# A nanobody against a rhodanese domain, one step at a time

The target was a rhodanese domain-containing protein from Actinomycetota.

Target sequence: MAVGTNRRTLEELLDAARARIKQLEPAQAFAEAERGAVLIDIRSDFDRERDGIIPGSLHIPRTVLEWRLDPESSWRNPHVGGLDEQILLLCDHGFSSSFAAANLIDLGFARAGDIVGGFAAWQAAGLPTSPSPRYRRQPGEPAGMRPADP

Starting nanobody (numbered sequentially, not by an antibody scheme): QVQLVESGGGLVQAGDSLTLSCAASGRTDELYAMGWFRQHPGKEREFVASIRLHDGVTYYADSVKGRFTISRDDVKNMVYLQMNSLKPEDTAVYYCAARLYLRNLRLPKYYQYWGQGTQVTVSS

Co-folded model of the target and the binder:
């Protein structure tokens, strides 16, 4: 370690996060989801409206992810099961999801991981996508967080 | 947020055909799949058939393959179960179910919405 510095680079932080999680290629992630794994899309509403979604994925924006998954949180999403669930996170390109998955390991989700290359790689692989539905409040989501359902 | 209403049940004789219908209303645009389960007296609910709404791919329990057909009408938000060559062992309460997420389509625990059920009785 160099004298006078204790910082790590983004690459070092990303490598450290990825050492703690499982990363699956899009086709592998799809197969695991069909067997029962939970696909969680952590992208913004804007990205979903612009680019579309994975049909049947659960949407939890990155900014609230830990509150929506922690078993002791009053904001917990009831469609995510217990700590033994395999959780596979999806972001746009597979970077932010790696940090998020490492946080889920710390929360006790021992099978947390992400999708290599994110939504972009999912699309490039020809896997199912659909237009985003209009946003509606999900169970446990705070009131007023997003526009009301039309 | 989604309501499911089954219809079409009744008493029939072995060898007869019957069509069950399920009308879905409410926030149906987010549904990933719909399906049918049945419950024999004193037994757990068991998978019968399901259909993925984005591409129409269907799945069937082995016990009904070749006899039952699941289909849908997206305009009317209806799902149908055509039951042919009915047998006394098909006697059960049939439930329409719907789900939001991509998970194992054969397991009842992954379906968030359920109808009240419709009785099908097949006499010999």
């Amino acid at each position: 370690m160099a004298v006078g510095t204790n910082r790590r680079t983004l690459e070092e932080l990303l490598d450290a996060a990825r050492a703690r999680i499982k990363q699956l290629e899009p086709a592998q992630a799809f197969a695991e989801a069909e067997r029962g794994a939970v696909l969680i899309d952590i992208r913004s509403d804007f990205d979903r409206e612009r680019d579309g979604i994975i049909p049947g994925s659960l949407h939890i924006p990155r900014t609230v992810l830990e509150w929506r998954l922690d078993p002791e949180s009053s904001w917990r999403n009831p469609h995510v099961g217990g700590l033994d669930e395999q959780i596979l996170l999806l972001c746009d390109h597979g970077f932010s999801s790696s940090f998020a998955a490492a946080n889920l390991i710390d929360l006790g989700f021992a099978r947390a991981g992400d999708i290599v290359g994110g939504f972009a790689a999912w699309q490039a692989a020809g896997l199912p996508t659909s237009p985003s539905p209009r946003y509606r409040r999900q169970p446990g989501e705070p009131a007023g967080m997003r526009p009301a359902d039309p | 947020q989604v309501q499911l209403v089954e219809s079409g049940g009744g008493l029939v004789q072995a060898g007869d055909s019957l069509t069950l219908s399920c009308a879905a209303s409410g926030r149906t645009d987010e549904l990933y799949a719909m399906g049918w389960f049945r419950q024999h007296p004193g037994k757990e609910r068991e998978f019968v058939a399901s259909i993925r709404l984005h591409d129409g791919v269907t799945y069937y329990a082995d016990s009904v393959k070749g006899r039952f057909t699941i289909s849908r009408d997206d305009v009317k938000n209806m799902v149908y179960l055509q039951m042919n060559s009915l047998k006394p062992e098909d006697t059960a309460v049939y439930y329409c179910a719907a789900r939001l997420y991509l998970r194992n389509l054969r397991l009842p625990k992954y379906y968030q919405y359920w109808g009240q059920g419709t009785q099908v009785t097949v006499s010999s």

All structures and binding effects here were computed predictions rather than measurements.

## Binder positions 32 and 100

The first step, Tyr32→Phe + Leu100→Asp, was predicted to diminish binding sharply. Binder Tyr32 had rested against target Pro55 and Gly56, while Leu100 grazed target Gly56 and His79. The variant could not be placed reliably on the target, so its contacts offered no explanation.

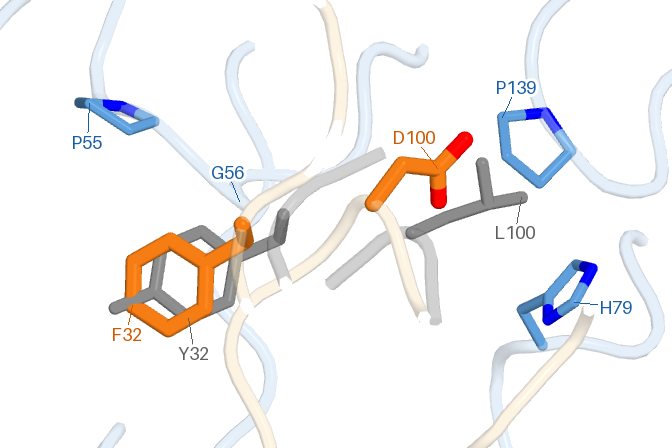
Tyr32→Phe + Leu100→Asp, with old side chains in gray, new ones in orange and target Pro55, Gly56, His79 and Pro139 in blue. In every panel, a dashed line is a polar contact in that particular model; the discussion ignores those that don't recur across predictions.

Leu100→Gln alone was expected to hurt. Glutamine kept the faint contact with target Gly56 but lost the one with His79. Even this lightly engaged position may prefer a nonpolar side chain. The starting design remained the current lead.

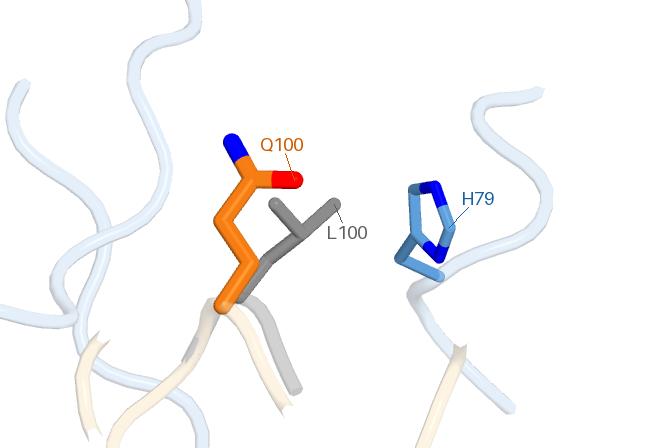
Leu100→Gln beside target His79.

## The CDR2 and CDR3 loops

His54→Phe + Leu102→Ile was predicted to boost binding and became the current lead. Binder Phe54 kept histidine's contact with target Pro55 and also reached Pro128, a plausible gain because aromatic rings stack well on prolines. Ile102, like leucine, nestled against target Phe30, Ala33, Glu34 and Gly56, with a backbone hydrogen bond to Gly56. Binder Arg103 also gained a backbone hydrogen bond to target Ala33. Neither substitution could be credited alone.

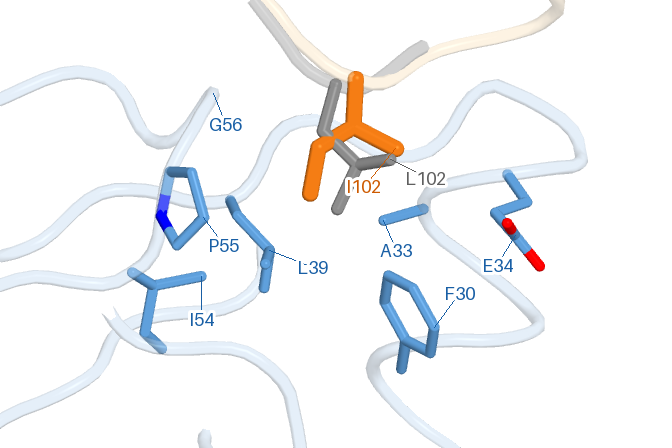
Leu102→Ile among target Phe30, Ala33, Glu34 and Gly56.

Next came Tyr59→Ala + Leu100→Ile, which was expected to hurt. Alanine gave up tyrosine's light touch on target Glu34. Binder position 100, which now lay against target Pro139, kept that contact. Elsewhere, binder Tyr101 lost target Gly56 and Arg103 lost its new hydrogen bond, suggesting a small shift in CDR3.

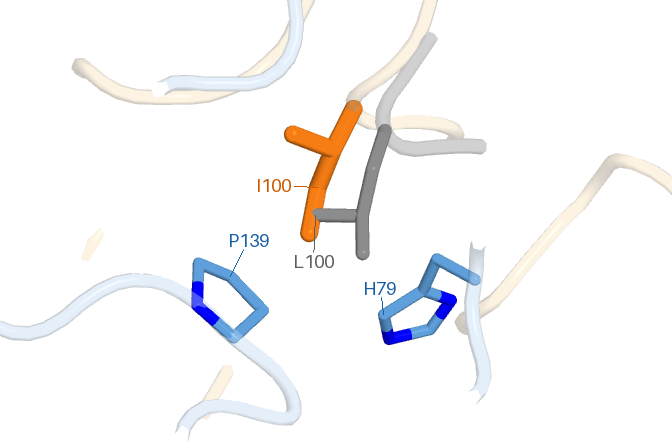
Leu100→Ile near target His79 and Pro139.

Tyr101→Phe was expected to help, and it joined the current lead. Tyrosine had met target Gly56, Ser57, Leu58 and His79; phenylalanine exchanged Ser57 for Pro139 and kept the rest. A ring without a hydroxyl probably suited the nonpolar leucine and proline surfaces better.

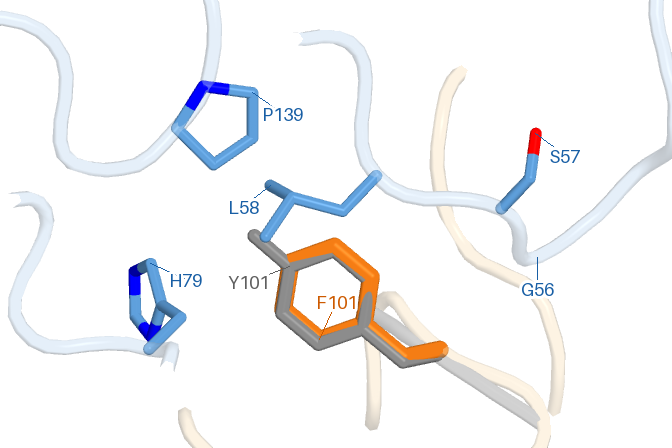
Tyr101→Phe with target Gly56, Ser57, Leu58, His79 and Pro139.

Phe54→Tyr left predicted binding about the same, so phenylalanine stayed. Both rings lay against target Pro55 and Pro128, and the hydroxyl apparently added nothing useful.

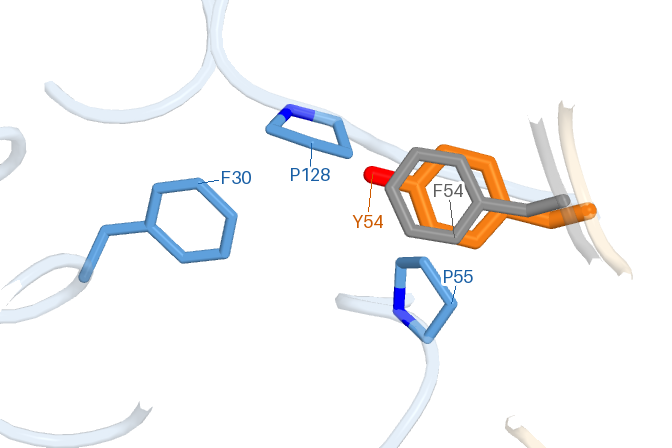
Phe54→Tyr near target Phe30, Pro55 and Pro128.

With Ile102→Thr, binding was predicted to diminish greatly. Threonine kept target Ala33 and Gly56, including the backbone bond, and added a hydrogen bond to the backbone of Ala37. However, it lost target Phe30 and Glu34, and binder Arg103 lost its bond to Ala33. The new polar contact seemingly could not replace the packing of a larger hydrophobic side chain.

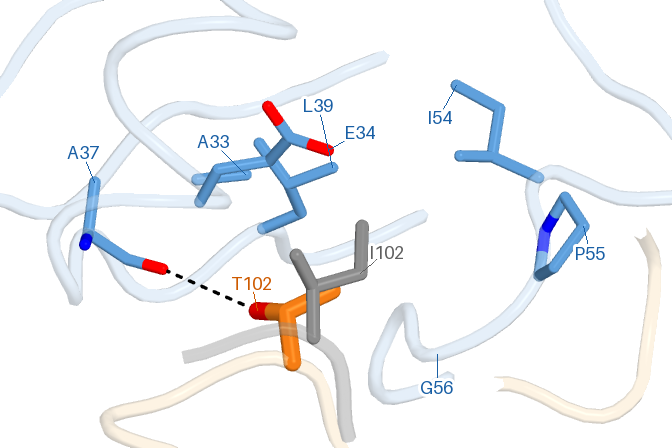
Ile102→Thr among target Ala33, Glu34, Ala37 and Gly56.

## CDR1 and its neighbouring loops

Tyr32→Asp + Leu100→Ala was expected to hurt badly. In the current lead, Tyr32 covered target Pro55 and Gly56, and Leu100 met target Pro139. No dependable binding arrangement emerged for the variant. A charge against the proline surface, lost bulk at position 100, or both may have been responsible.

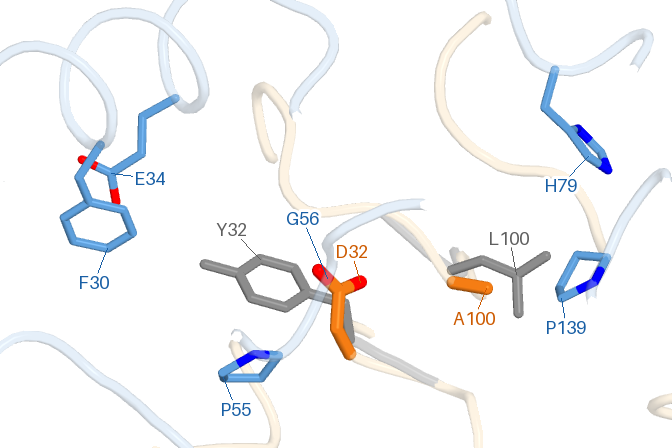
Tyr32→Asp + Leu100→Ala laid onto the earlier design's pose, with target Pro55, Gly56, His79 and Pro139.

Arg27→Asp + Phe54→Val made little difference to predicted binding and was not kept. Binder Arg27 had sat near the like charge of target Arg136 while hydrogen bonding to the backbone of Arg137. Aspartate removed both interactions and only brushed Arg136. Valine held target Pro55 but fell short of Pro128. Relief from repulsion may have offset the lost contacts.

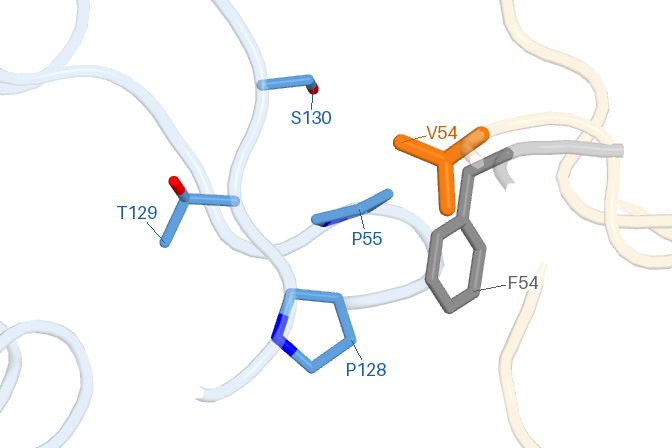
Phe54→Val near target Pro55, Pro128, Thr129 and Ser130.

The pair Arg27→Tyr + Tyr110→Trp was predicted to diminish binding. Tyr27 leaned on target Arg136 but lacked the hydrogen bond to Arg137. Neither residue at binder position 110 made lasting contact with the target. Since aspartate had also given up that bond, the contacts did not clearly explain the decline.

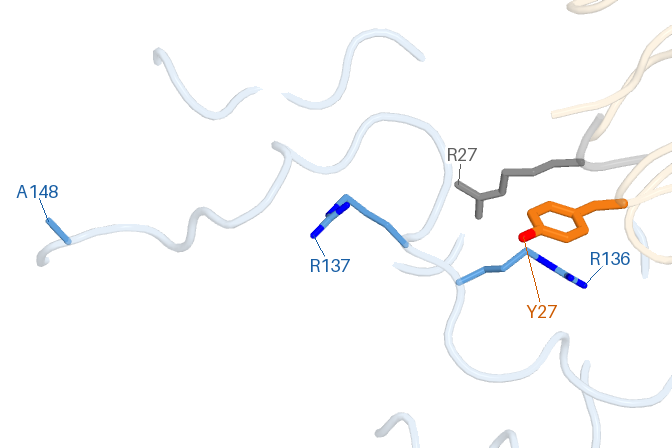
Arg27→Tyr beside target Arg136, Arg137 and Ala148.

## Around the target helix carrying Glu34

Arg99→Ala + Ile102→Leu was expected to help, and both substitutions entered the current lead. Binder position 99 had no consistent target contact before or after, and the restored leucine matched isoleucine's contacts. Nearby, binder Arg103 gained a hydrogen bond to the backbone of target Ala37, while losing its Ala33 bond and its packing against Gly36. Binder Asn104 settled against target Arg35. CDR3 may have adjusted its shape in response to either substitution.

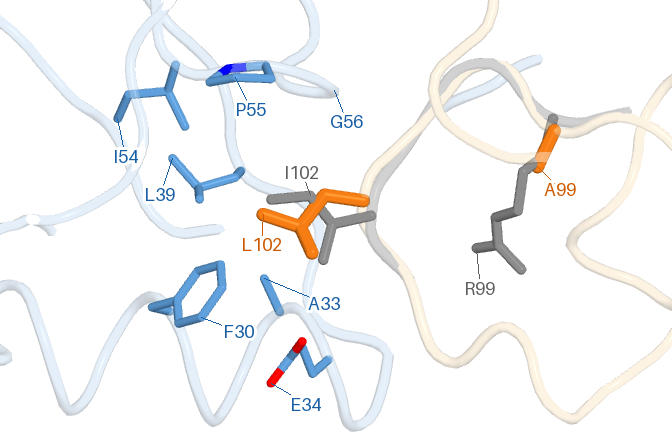
Arg99→Ala + Ile102→Leu with target Phe30, Ala33, Glu34 and Gly56.

Arg52→Phe was predicted to diminish binding. Arginine had formed a salt bridge with target Glu34, whereas the uncharged ring found no stable partner. Binder Arg103 also lost its bond to target Ala37. The missing charge pair was the likeliest cause.

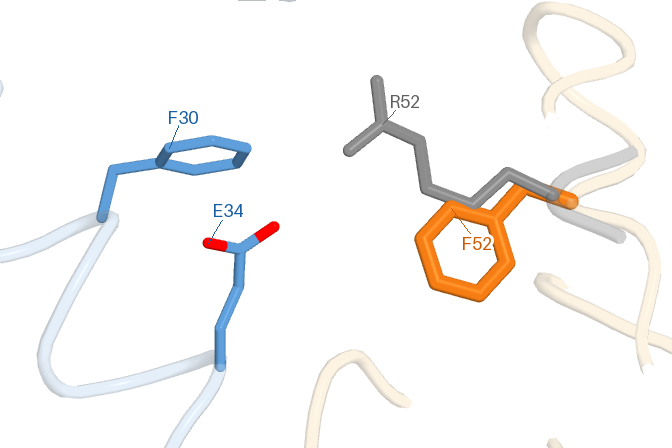
Arg52→Phe near target Phe30 and Glu34.

Tyr32→Val was expected to neither help nor hurt, and tyrosine stayed. Valine still covered target Pro55 and Gly56, while binder Arg103 regained packing against target Gly36 and Leu102 lost target Glu34. Position 32 apparently needed neither a ring nor a hydroxyl, which cast suspicion on Asp100 in the first step without proving it responsible.

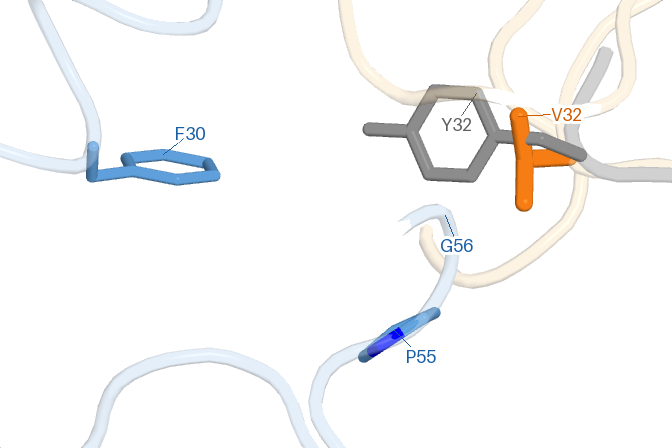
Tyr32→Val beside target Phe30, Pro55 and Gly56.

Together, Tyr59→Lys + Arg103→His were expected to hurt. Lys59 turned a glancing contact with target Glu34 into a salt bridge. His103 lay against target Gly36 and kept the hydrogen bond to its backbone, but lost arginine's bond to Ala37 and salt bridge with Glu85. Histidine is shorter and mostly neutral, and those losses probably outweighed the new charge pair.

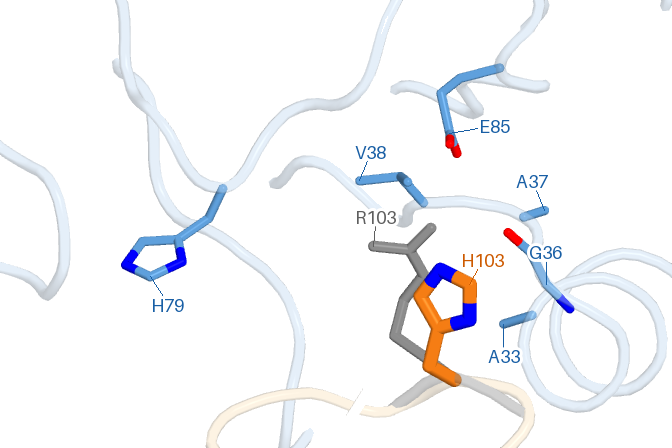
Arg103→His with target Gly36, Ala37 and Glu85.

Asn104→Phe + Tyr110→Asn was predicted to diminish binding steeply. Phe104 left target Arg35 and only skimmed Glu34 and Gly36, while Asn110 lost the slight contact that tyrosine had by then made with target Gly36. Binder Arg103 lost its bond to target Ala37, although Arg27 bonded to the backbone of target Arg137. Either substitution could have disturbed CDR3, and neither was kept.

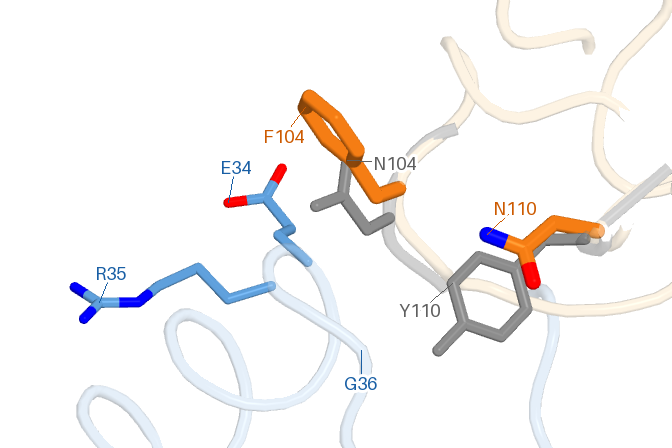
Asn104→Phe + Tyr110→Asn near target Glu34, Arg35 and Gly36.

## The whole interface

The best design carried His54→Phe + Arg99→Ala + Tyr101→Phe, with position 102 back at its original leucine. It was predicted to bind far better than the starting nanobody, through a confidently modelled interface.

Final sequence: QVQLVESGGGLVQAGDSLTLSCAASGRTDELYAMGWFRQHPGKEREFVASIRLFDGVTYYADSVKGRFTISRDDVKNMVYLQMNSLKPEDTAVYYCAAALFLRNLRLPKYYQYWGQGTQVTVSS

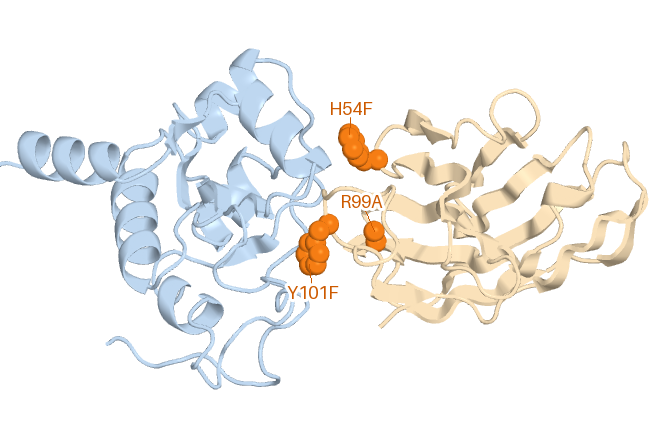
The final complex, with the target in pale blue, the binder in pale orange and side chains that differ from the start as orange spheres.

The predictions favored an interface centred on the binder's CDR3. Leucine or isoleucine at 102 packed by target Phe30 and Ala33 while its backbone bonded to Gly56. Phenylalanine at 101 suited target Leu58 and His79, and leucine at 100 met target Pro139. Around this nonpolar core, binder Arg52 and Arg103 paired with target Glu34 and Glu85, with Arg103 also bonding to the backbone of Gly36 and Ala37. Binder Asn104 rested on target Arg35, and the untested Asp29 paired with target Arg136.

The binder positions facing target Pro55 were more forgiving: tyrosine or valine served at 32, and phenylalanine or tyrosine at 54. The predictions argued against polar residues at 100 or 102 and against removing the charge at 52. Less directly, because the substitutions came in pairs, they also discouraged aspartate at 32, histidine at 103 and a bulky ring at 104.